Side-chain changes in a minibinder against a Sel1 repeat protein

The binder covered a patch of helices and adjoining loops on the Sel1 repeat protein of Eggerthia catenaformis, a surface offering a methionine, several aromatic rings and accessible backbone. The binder itself was a three-helix minibinder of 63 residues. All structures and binding outcomes here were predicted by computation, and none was measured.

Target sequence: MGKISADVKKMLKQFDHNEKEVMLTLGYAYWNGEGINKSKTKAIEVWTKGSELGDGECSYHLGELYEKGLIVDMSANKARTFYQASASQGYLEGIYKTGYCFEYGFGVYKDLEKAADYYKKAARMGSQKAKDALLRLDISIS

Starting binder: VTDEELRASESVVKWYAPRLTPGAQRFLLDAAARAKAAGELSPEVRDRLVNEALRLNREEEAQ

This is the structural model for those sequences.
């Protein structure tokens, strides 16, 4: 009941030493209460550190939290900022979501040229969602 | 509120509205229209209205 598993104890030491590779998994451990008491607040703290260290999936999850207003108040600007960070960190779904932000003006002024550029990049990396978006916009992938 | 801020605010409202339950959508569209008419639909006000709409949406889905 407050007992921390050996695996999580190791991850907590890695977190204290700013080891990027543990941040996604430790965040999930807090989020789900796996081997440690559940704490969505601490999951967000860990994923925030992961994002600062360049983990694109951590940045993507933070973008989702701010977009949906889960545990934190919704903020279109923060959601877009984290999705853009995720994209710059090479995470495919972040690249797609950044295109989505420009397509709809979510936390940024609408810009269909930038949206298309992000969708083309994501499509070339294999994103079916990005390919579908380009078809909906009647834009060639090439 | 600048014209650019207003366009950005309206774009976000348009993004959320179709994703909401009917009652939450009506609240958001009505409140955003009133804020716009008052010249007050800034990104900050927009986010507050969206957060209230999201809260109403969760309540309506829980019914």
């Amino acid at each position: 009941m407050g007992k921390i598993s050996a695996d999580v104890k190791k991850m907590l030491k890695q977190f204290d030493h700013n080891e990027k590779e543990v941040m996604l998994t430790l965040g999930y451990a807090y989020w789900n209460g796996e081997g440690i008491n559940k704490s969505k607040t601490k999951a967000i703290e860990v994923w925030t550190k992961g994002s600062e260290l360049g983990d694109g999936e951590c940045s993507y999850h933070l973008g989702e939290l701010y977009e949906k207003g889960l545990i934190v108040d919704m903020s279109a600007n923060k959601a877009r900022t984290f999705y853009q960070a995720s994209a710059s960190q090479g995470y495919l779904e972040g690249i797609y979501k950044t295109g989505y932000c420009f397509e709809y003006g979510f936390g940024v002024y609408k810009d269909l040229e930038k949206a298309a550029d992000y969708y083309k990049k994501a499509a070339r990396m294999g994103s079916q969602k990005a390919k579908d978006a380009l078809l909906r916009l009647d834009i060639s992938i090439s | 509120v600048t014209d650019e801020e207003l366009r950005a605010s309206e774009s976000v409202v348009k993004w959320y509205a179709p994703r909401l339950t009917p009652g939450a959508q009506r609240f958001l569209l009505d409140a955003a229209a009133r804020a716009k008419a008052a010249g007050e639909l800034s990104p900050e006000v927009r986010d507050r209205l969206v957060n209230e709409a999201l809260r109403l949406n969760r309540e309506e889905e829980a019914q």

In the starting model, binder helix 1 laid Glu4 against target Tyr109, Ser11 against Gly105, and Val12 against Ala76 and Phe106. Further along, Trp15 met target Glu67 and Tyr100, hydrogen-bonding to the latter, while Tyr16 bonded to the Glu67 backbone and rested on Met74 and Phe106. From helix 3, Asp47, Val50, Asn51 and Leu54 gathered around target Met74.

Trial 1. The set Glu4→Ser, Val12→Asn and Leu54→Ile underperformed the starting design in predicted binding. The original residues had touched target Tyr109, Ala76, Phe106 and Met74, and the variant could not be placed reliably. A polar amide may have suited the nonpolar site of Val12 poorly, but any of the three changes could have been responsible. The start remained the running best.

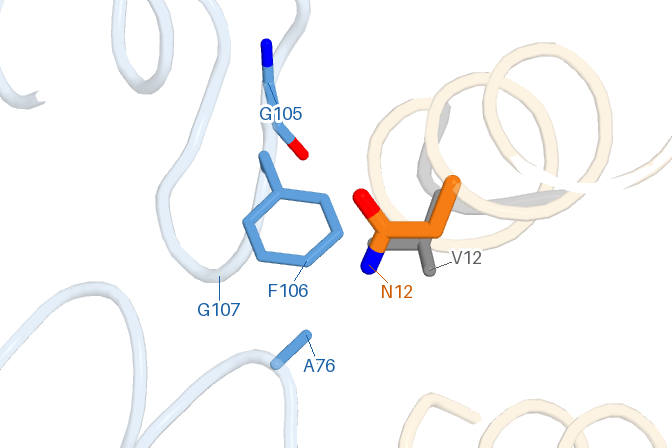
Val12→Asn, with the old side chain in gray, the new one in orange, and target Ala76, Gly105, Phe106 and Gly107 in blue. Dashes in these pictures mark polar contacts in a single prediction; some don't hold up in repeat predictions, and the text doesn't count them.

Trial 2. Following Ser11→Asn, Leu49→Glu and Leu54→Met, the target was expected to be bound about as well as by the running best. Asn11 stayed against target Gly105, and position 49 had no lasting contact in either form. The flexible Met54 kept target Met74 and also reached Lys68, but the set brought no net benefit and was dropped.

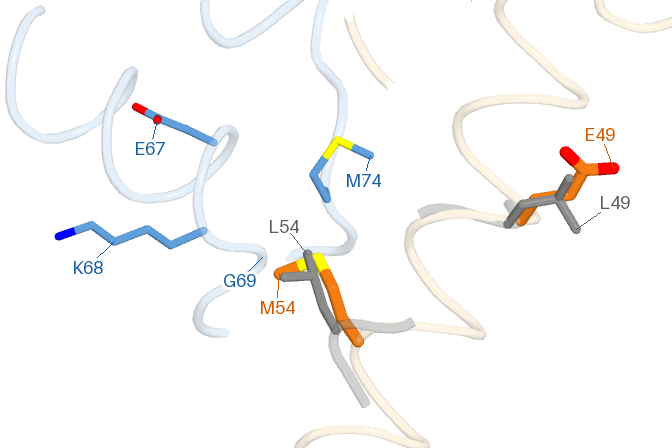
Leu54→Met and Leu49→Glu, shown with target Glu67, Lys68, Gly69 and Met74.

Trial 3. The computed outcome of Ser11→Asn alone was a loss. Serine had sat against target Gly105, whereas the asparagine variant had no dependable binding mode. Since the same change had been tolerated in trial 2, its effect seemed to depend on the rest of the binder. The running best kept its serine.

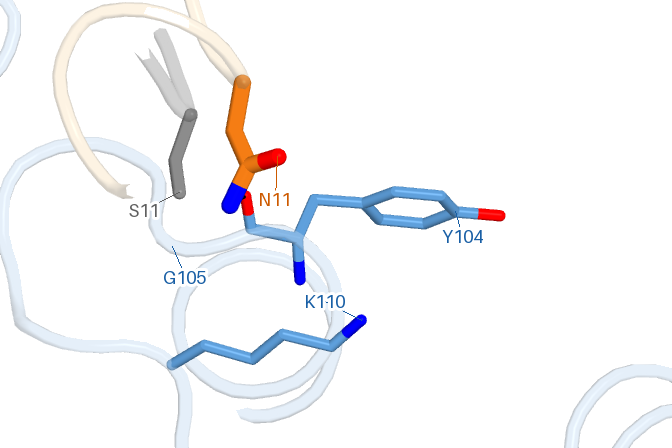
Ser11→Asn beside target Tyr104, Gly105 and Lys110.

Trial 4. Together, Ala8→Leu and Trp15→His increased the binder's predicted affinity. Ala8 had only grazed target Gly105, while leucine reached across Gly107, Val108 and Tyr109. His15 retained the hydrogen bond to target Tyr100, added one to Glu67, and lay against Tyr100 and Phe106. Leucine plausibly buried more of the loop, and the compact imidazole, able to donate and accept hydrogen bonds, may have suited its polar neighbours. Their contributions were not separated, and both were carried forward.

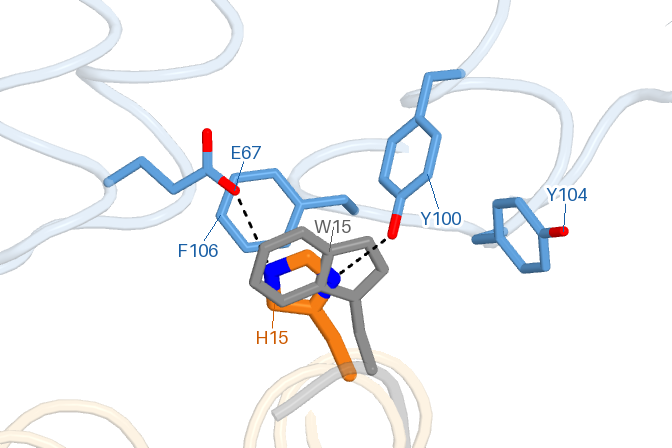
Trp15→His among target Glu67, Tyr100, Tyr104 and Phe106.

Trial 5. The combination Val1→Met, Ala17→Ile and Ser42→Thr outperformed the running best in the prediction. None of these positions, two in loops and one in helix 1, touched the target consistently before or after, and a hydrogen bond from binder Arg19 to target Tyr100 disappeared. The contacts did not explain the gain. All three changes were kept.

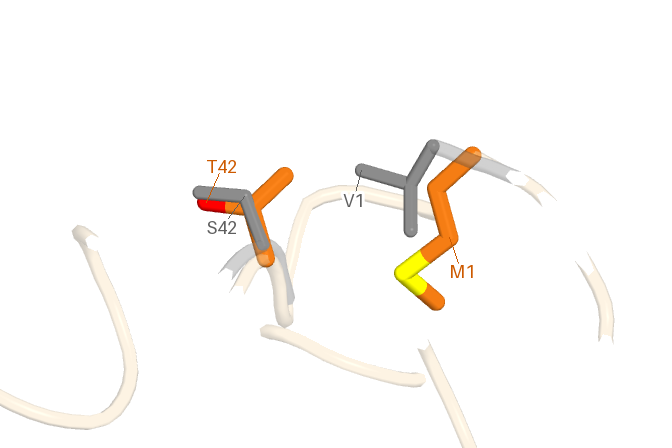
Val1→Met and Ser42→Thr, with no target residue near enough to draw.

Trial 6. After Tyr16→Ser and Arg58→Lys, the target was predicted to be bound far worse than by the running best. Tyr16 had bonded to the backbone of target Glu67 while covering Met74 and Phe106, and Arg58 had bonded to the backbone of target Gly69. No credible complex emerged, and the pair was discarded. Serine has neither the reach nor the ring of tyrosine, which made it a natural suspect, although the lysine could also have mattered.

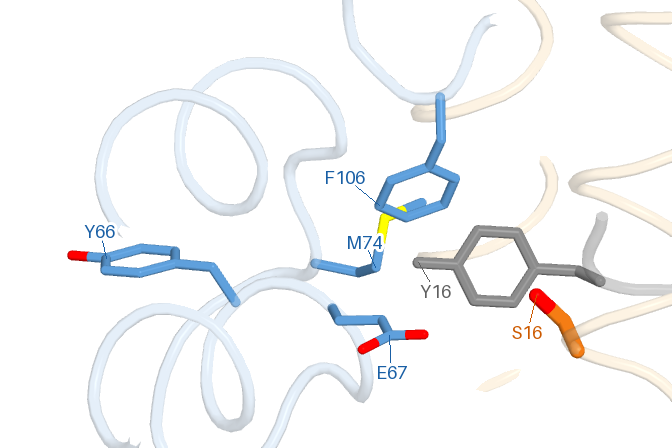
Tyr16→Ser with target Tyr66, Glu67, Met74 and Phe106.

Trial 7. For modelled engagement of the target, Asp47→Leu with Arg58→Gln amounted to a large loss. Asp47 had leaned on target Met74 and Arg58 had reached the Gly69 backbone, but the variant's position was too uncertain to assign contacts. Leucine is ordinarily a reasonable partner for methionine, so the cost may have come from removing a charge or from shortening residue 58. Neither change was retained.

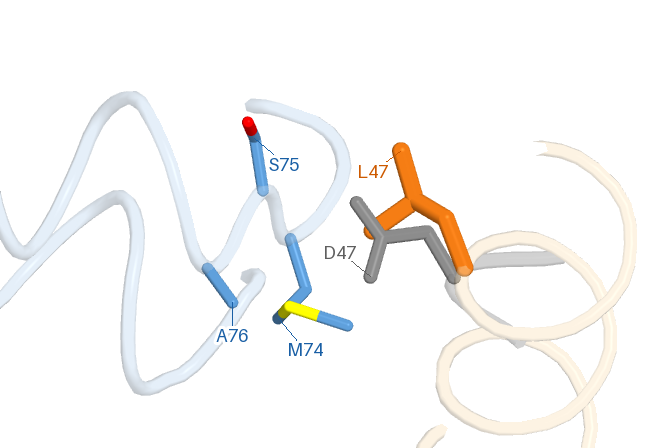
Asp47→Leu near target Met74, Ser75 and Ala76, with the variant laid onto the earlier design's pose.

Trial 8. Made in the current running best, Ser11→Asn raised the predicted affinity. Asparagine lay against target Gly105 just as serine had, and binder Arg58 lost its hydrogen bond to the Gly69 backbone, so the contacts offered no clear reason. The same change had been harmful in trial 3, suggesting that the changes adopted since had altered what position 11 could accommodate. Asn11 was carried forward.

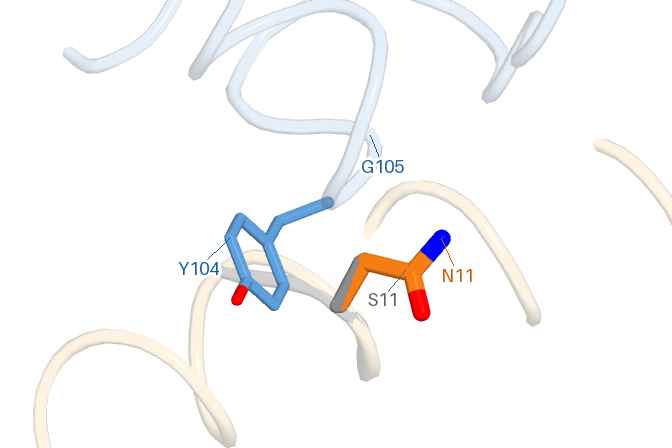
Ser11→Asn next to target Tyr104 and Gly105.

Trial 9. The pair His15→Tyr and Asn51→Asp fell far short of the running best in computed binding. His15 had bonded to target Glu67 and Tyr100, and Asn51 had touched Asp73 while bonding to the Met74 backbone. The variant found no convincing placement and was set aside. Tyrosine may have fitted the histidine site badly, though size alone seemed an unlikely cause because tryptophan had fitted there. Aspartate, for its part, would have removed an amide donor and put negative charge beside target Asp73.

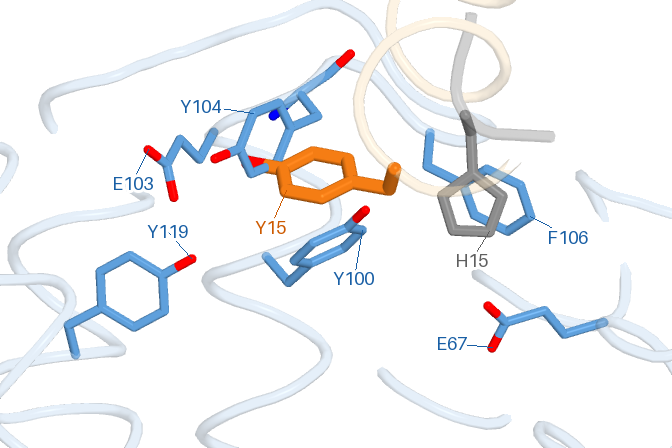
His15→Tyr, superimposed on the earlier design's pose, with target residues including Glu67, Tyr100, Tyr104 and Phe106.

Trial 10. With Arg58→Tyr alone, the target was expected to be held far more weakly than by the running best. Arg58 by then only brushed target Lys68 and Gly69, yet its replacement left no trustworthy model of the complex. Such light contact did not account for the loss, though a rigid ring may have been a poor substitute for a flexible, positive side chain. Arginine stayed.

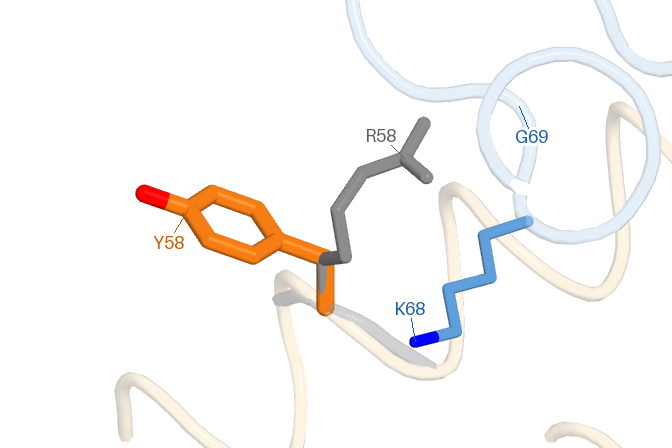
Arg58→Tyr near target Lys68 and Gly69, with the variant placed on the earlier design's pose.

Trial 11. The predicted result of Val45→Thr was essentially no change. Neither side chain at this helix 3 position made a persistent target contact, and their similar branched shapes probably made the exchange easy to absorb. The running best kept valine.

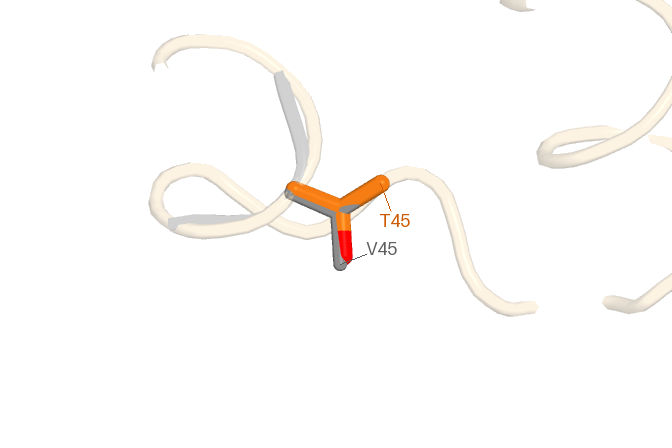
Val45→Thr, with no target residue within drawing distance.

Trial 12. The changes Ala35→Val, Ala37→Glu and Arg58→Tyr sharply decreased modelled affinity. Positions 35 and 37 in helix 2 had no stable target contact before or after. The binder shifted on the target, and Tyr58 found no lasting partner where arginine had skimmed target Lys68 and Gly69. Trial 10 suggested that the tyrosine was enough to cause the loss, without clearing the other two changes. None was kept.

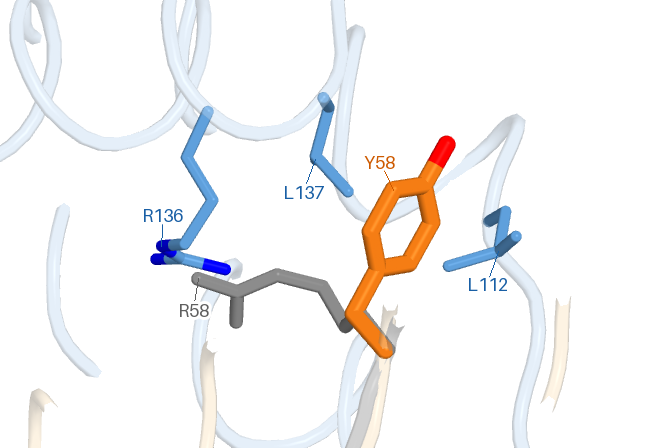
Arg58→Tyr with target Leu112, Arg136 and Leu137, the old binder laid onto the new pose.

Trial 13. Ala33→Glu roughly matched the running best in predicted binding. This helix 2 position did not engage the target with either side chain. Binder Arg58 regained its hydrogen bond to the target Gly69 backbone without evident benefit, which, alongside trial 8, suggested that the bond counted for little. The change was not adopted.

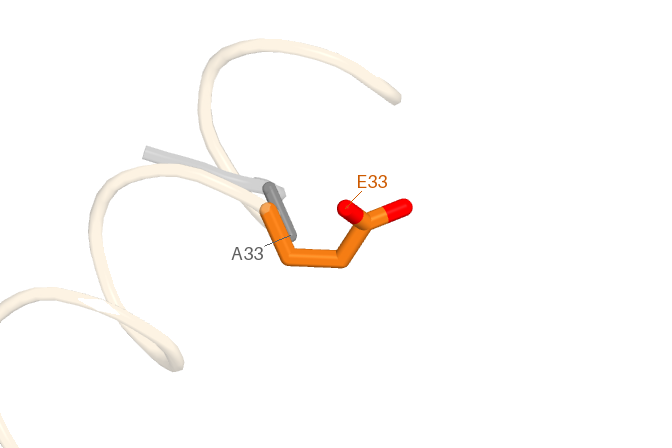
Ala33→Glu, with no target residue close enough to show.

Trial 14. Following Val50→Ala and Leu54→Phe, predicted binding was far poorer than that of the running best. Both original side chains had pressed against target Met74, and the variant could not be positioned with confidence. Shrinking one while making the other bulky and rigid probably spoiled the fit around the methionine, though the blame could not be divided. Both were rejected.

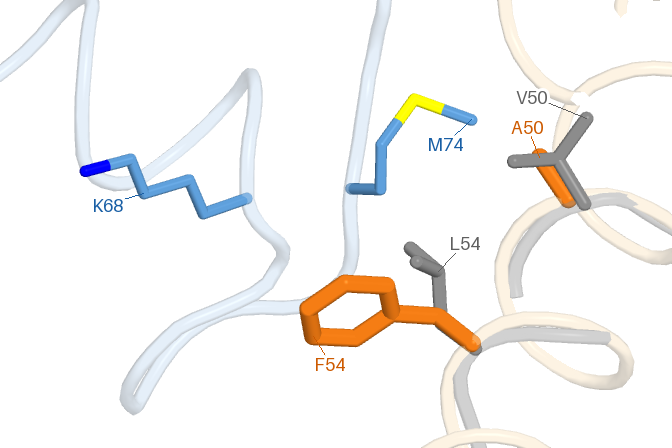
Leu54→Phe and Val50→Ala near target Lys68 and Met74, with the variant overlaid on the earlier design's pose.

Trial 15. The computed effect of Glu4→Asn with Arg46→Ala was an improvement. Asn4 rested on target Tyr109 as glutamate had, while Ala46 gave up the arginine's marginal contact with target Ala76. Binder Val12 also lost its contact with Phe106. Nothing in these contacts accounted for the gain, but the variant became the running best.

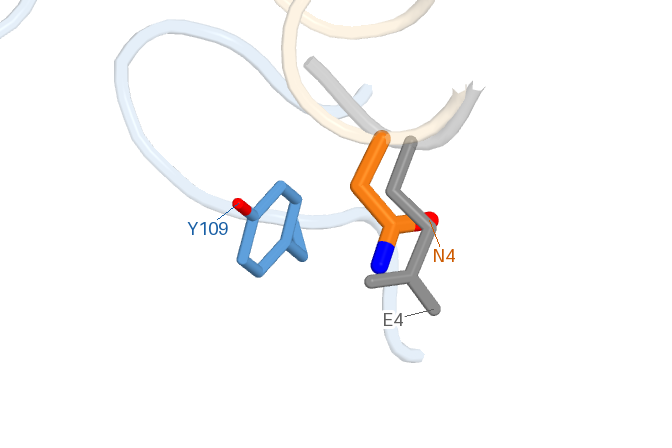
Glu4→Asn beside target Tyr109.

Trial 16. The reversal Asn4→Glu did not appreciably alter predicted affinity. Either residue lay against target Tyr109, so charge at position 4 appeared unimportant. This pointed indirectly to Arg46→Ala as the likelier source of the preceding gain. The running best retained Asn4.

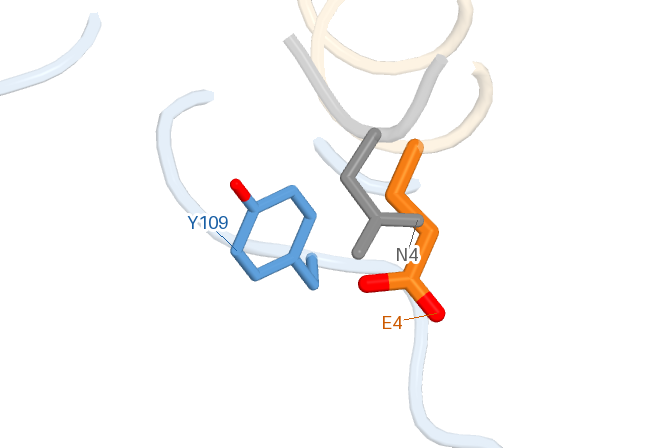
Asn4→Glu beside target Tyr109.

The best design overall came from trial 15 and carried Val1→Met, Glu4→Asn, Ala8→Leu, Ser11→Asn, Trp15→His, Ala17→Ile, Ser42→Thr and Arg46→Ala. It was predicted to bind far better than the start, with a confidently modelled interface.

Final binder: MTDNELRLSENVVKHYIPRLTPGAQRFLLDAAARAKAAGELTPEVADRLVNEALRLNREEEAQ

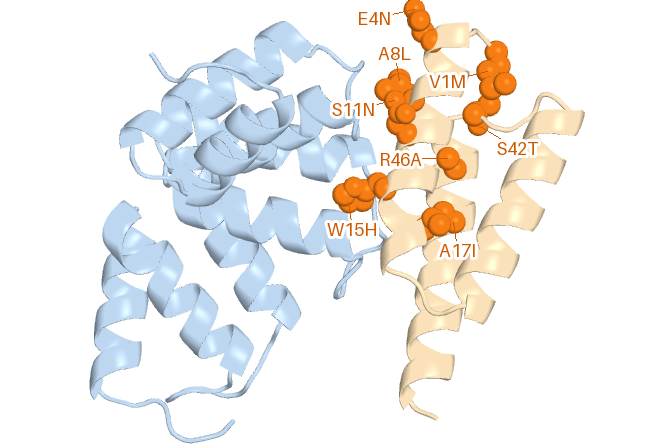
The final complex, with the target in pale blue, the binder in pale orange, and side chains that differ from the start as orange spheres.

Along binder helix 1, the predictions favored leucine at position 8 across target Gly107 to Tyr109, a small hydrophobic valine at 12 against Ala76, histidine at 15 bonding to Glu67 and Tyr100, and tyrosine at 16 linking the Glu67 backbone with Met74 and Phe106. Position 4 accepted asparagine or glutamate, while asparagine at 11 helped only in an already altered binder. On helix 3, they favored keeping Asp47, the aliphatic Val50 and Leu54, and the neutral amide of Asn51 around target Met74. Most of these preferences rested on grouped changes, and some gains arose away from the interface.

The clearest thing to avoid was tyrosine at binder position 58, where every variant lacking arginine fared far worse. The predictions also disfavored sets that made position 12 polar, removed the ring at 16, put leucine at 47, combined tyrosine at 15 with aspartate at 51, or paired alanine at 50 with phenylalanine at 54.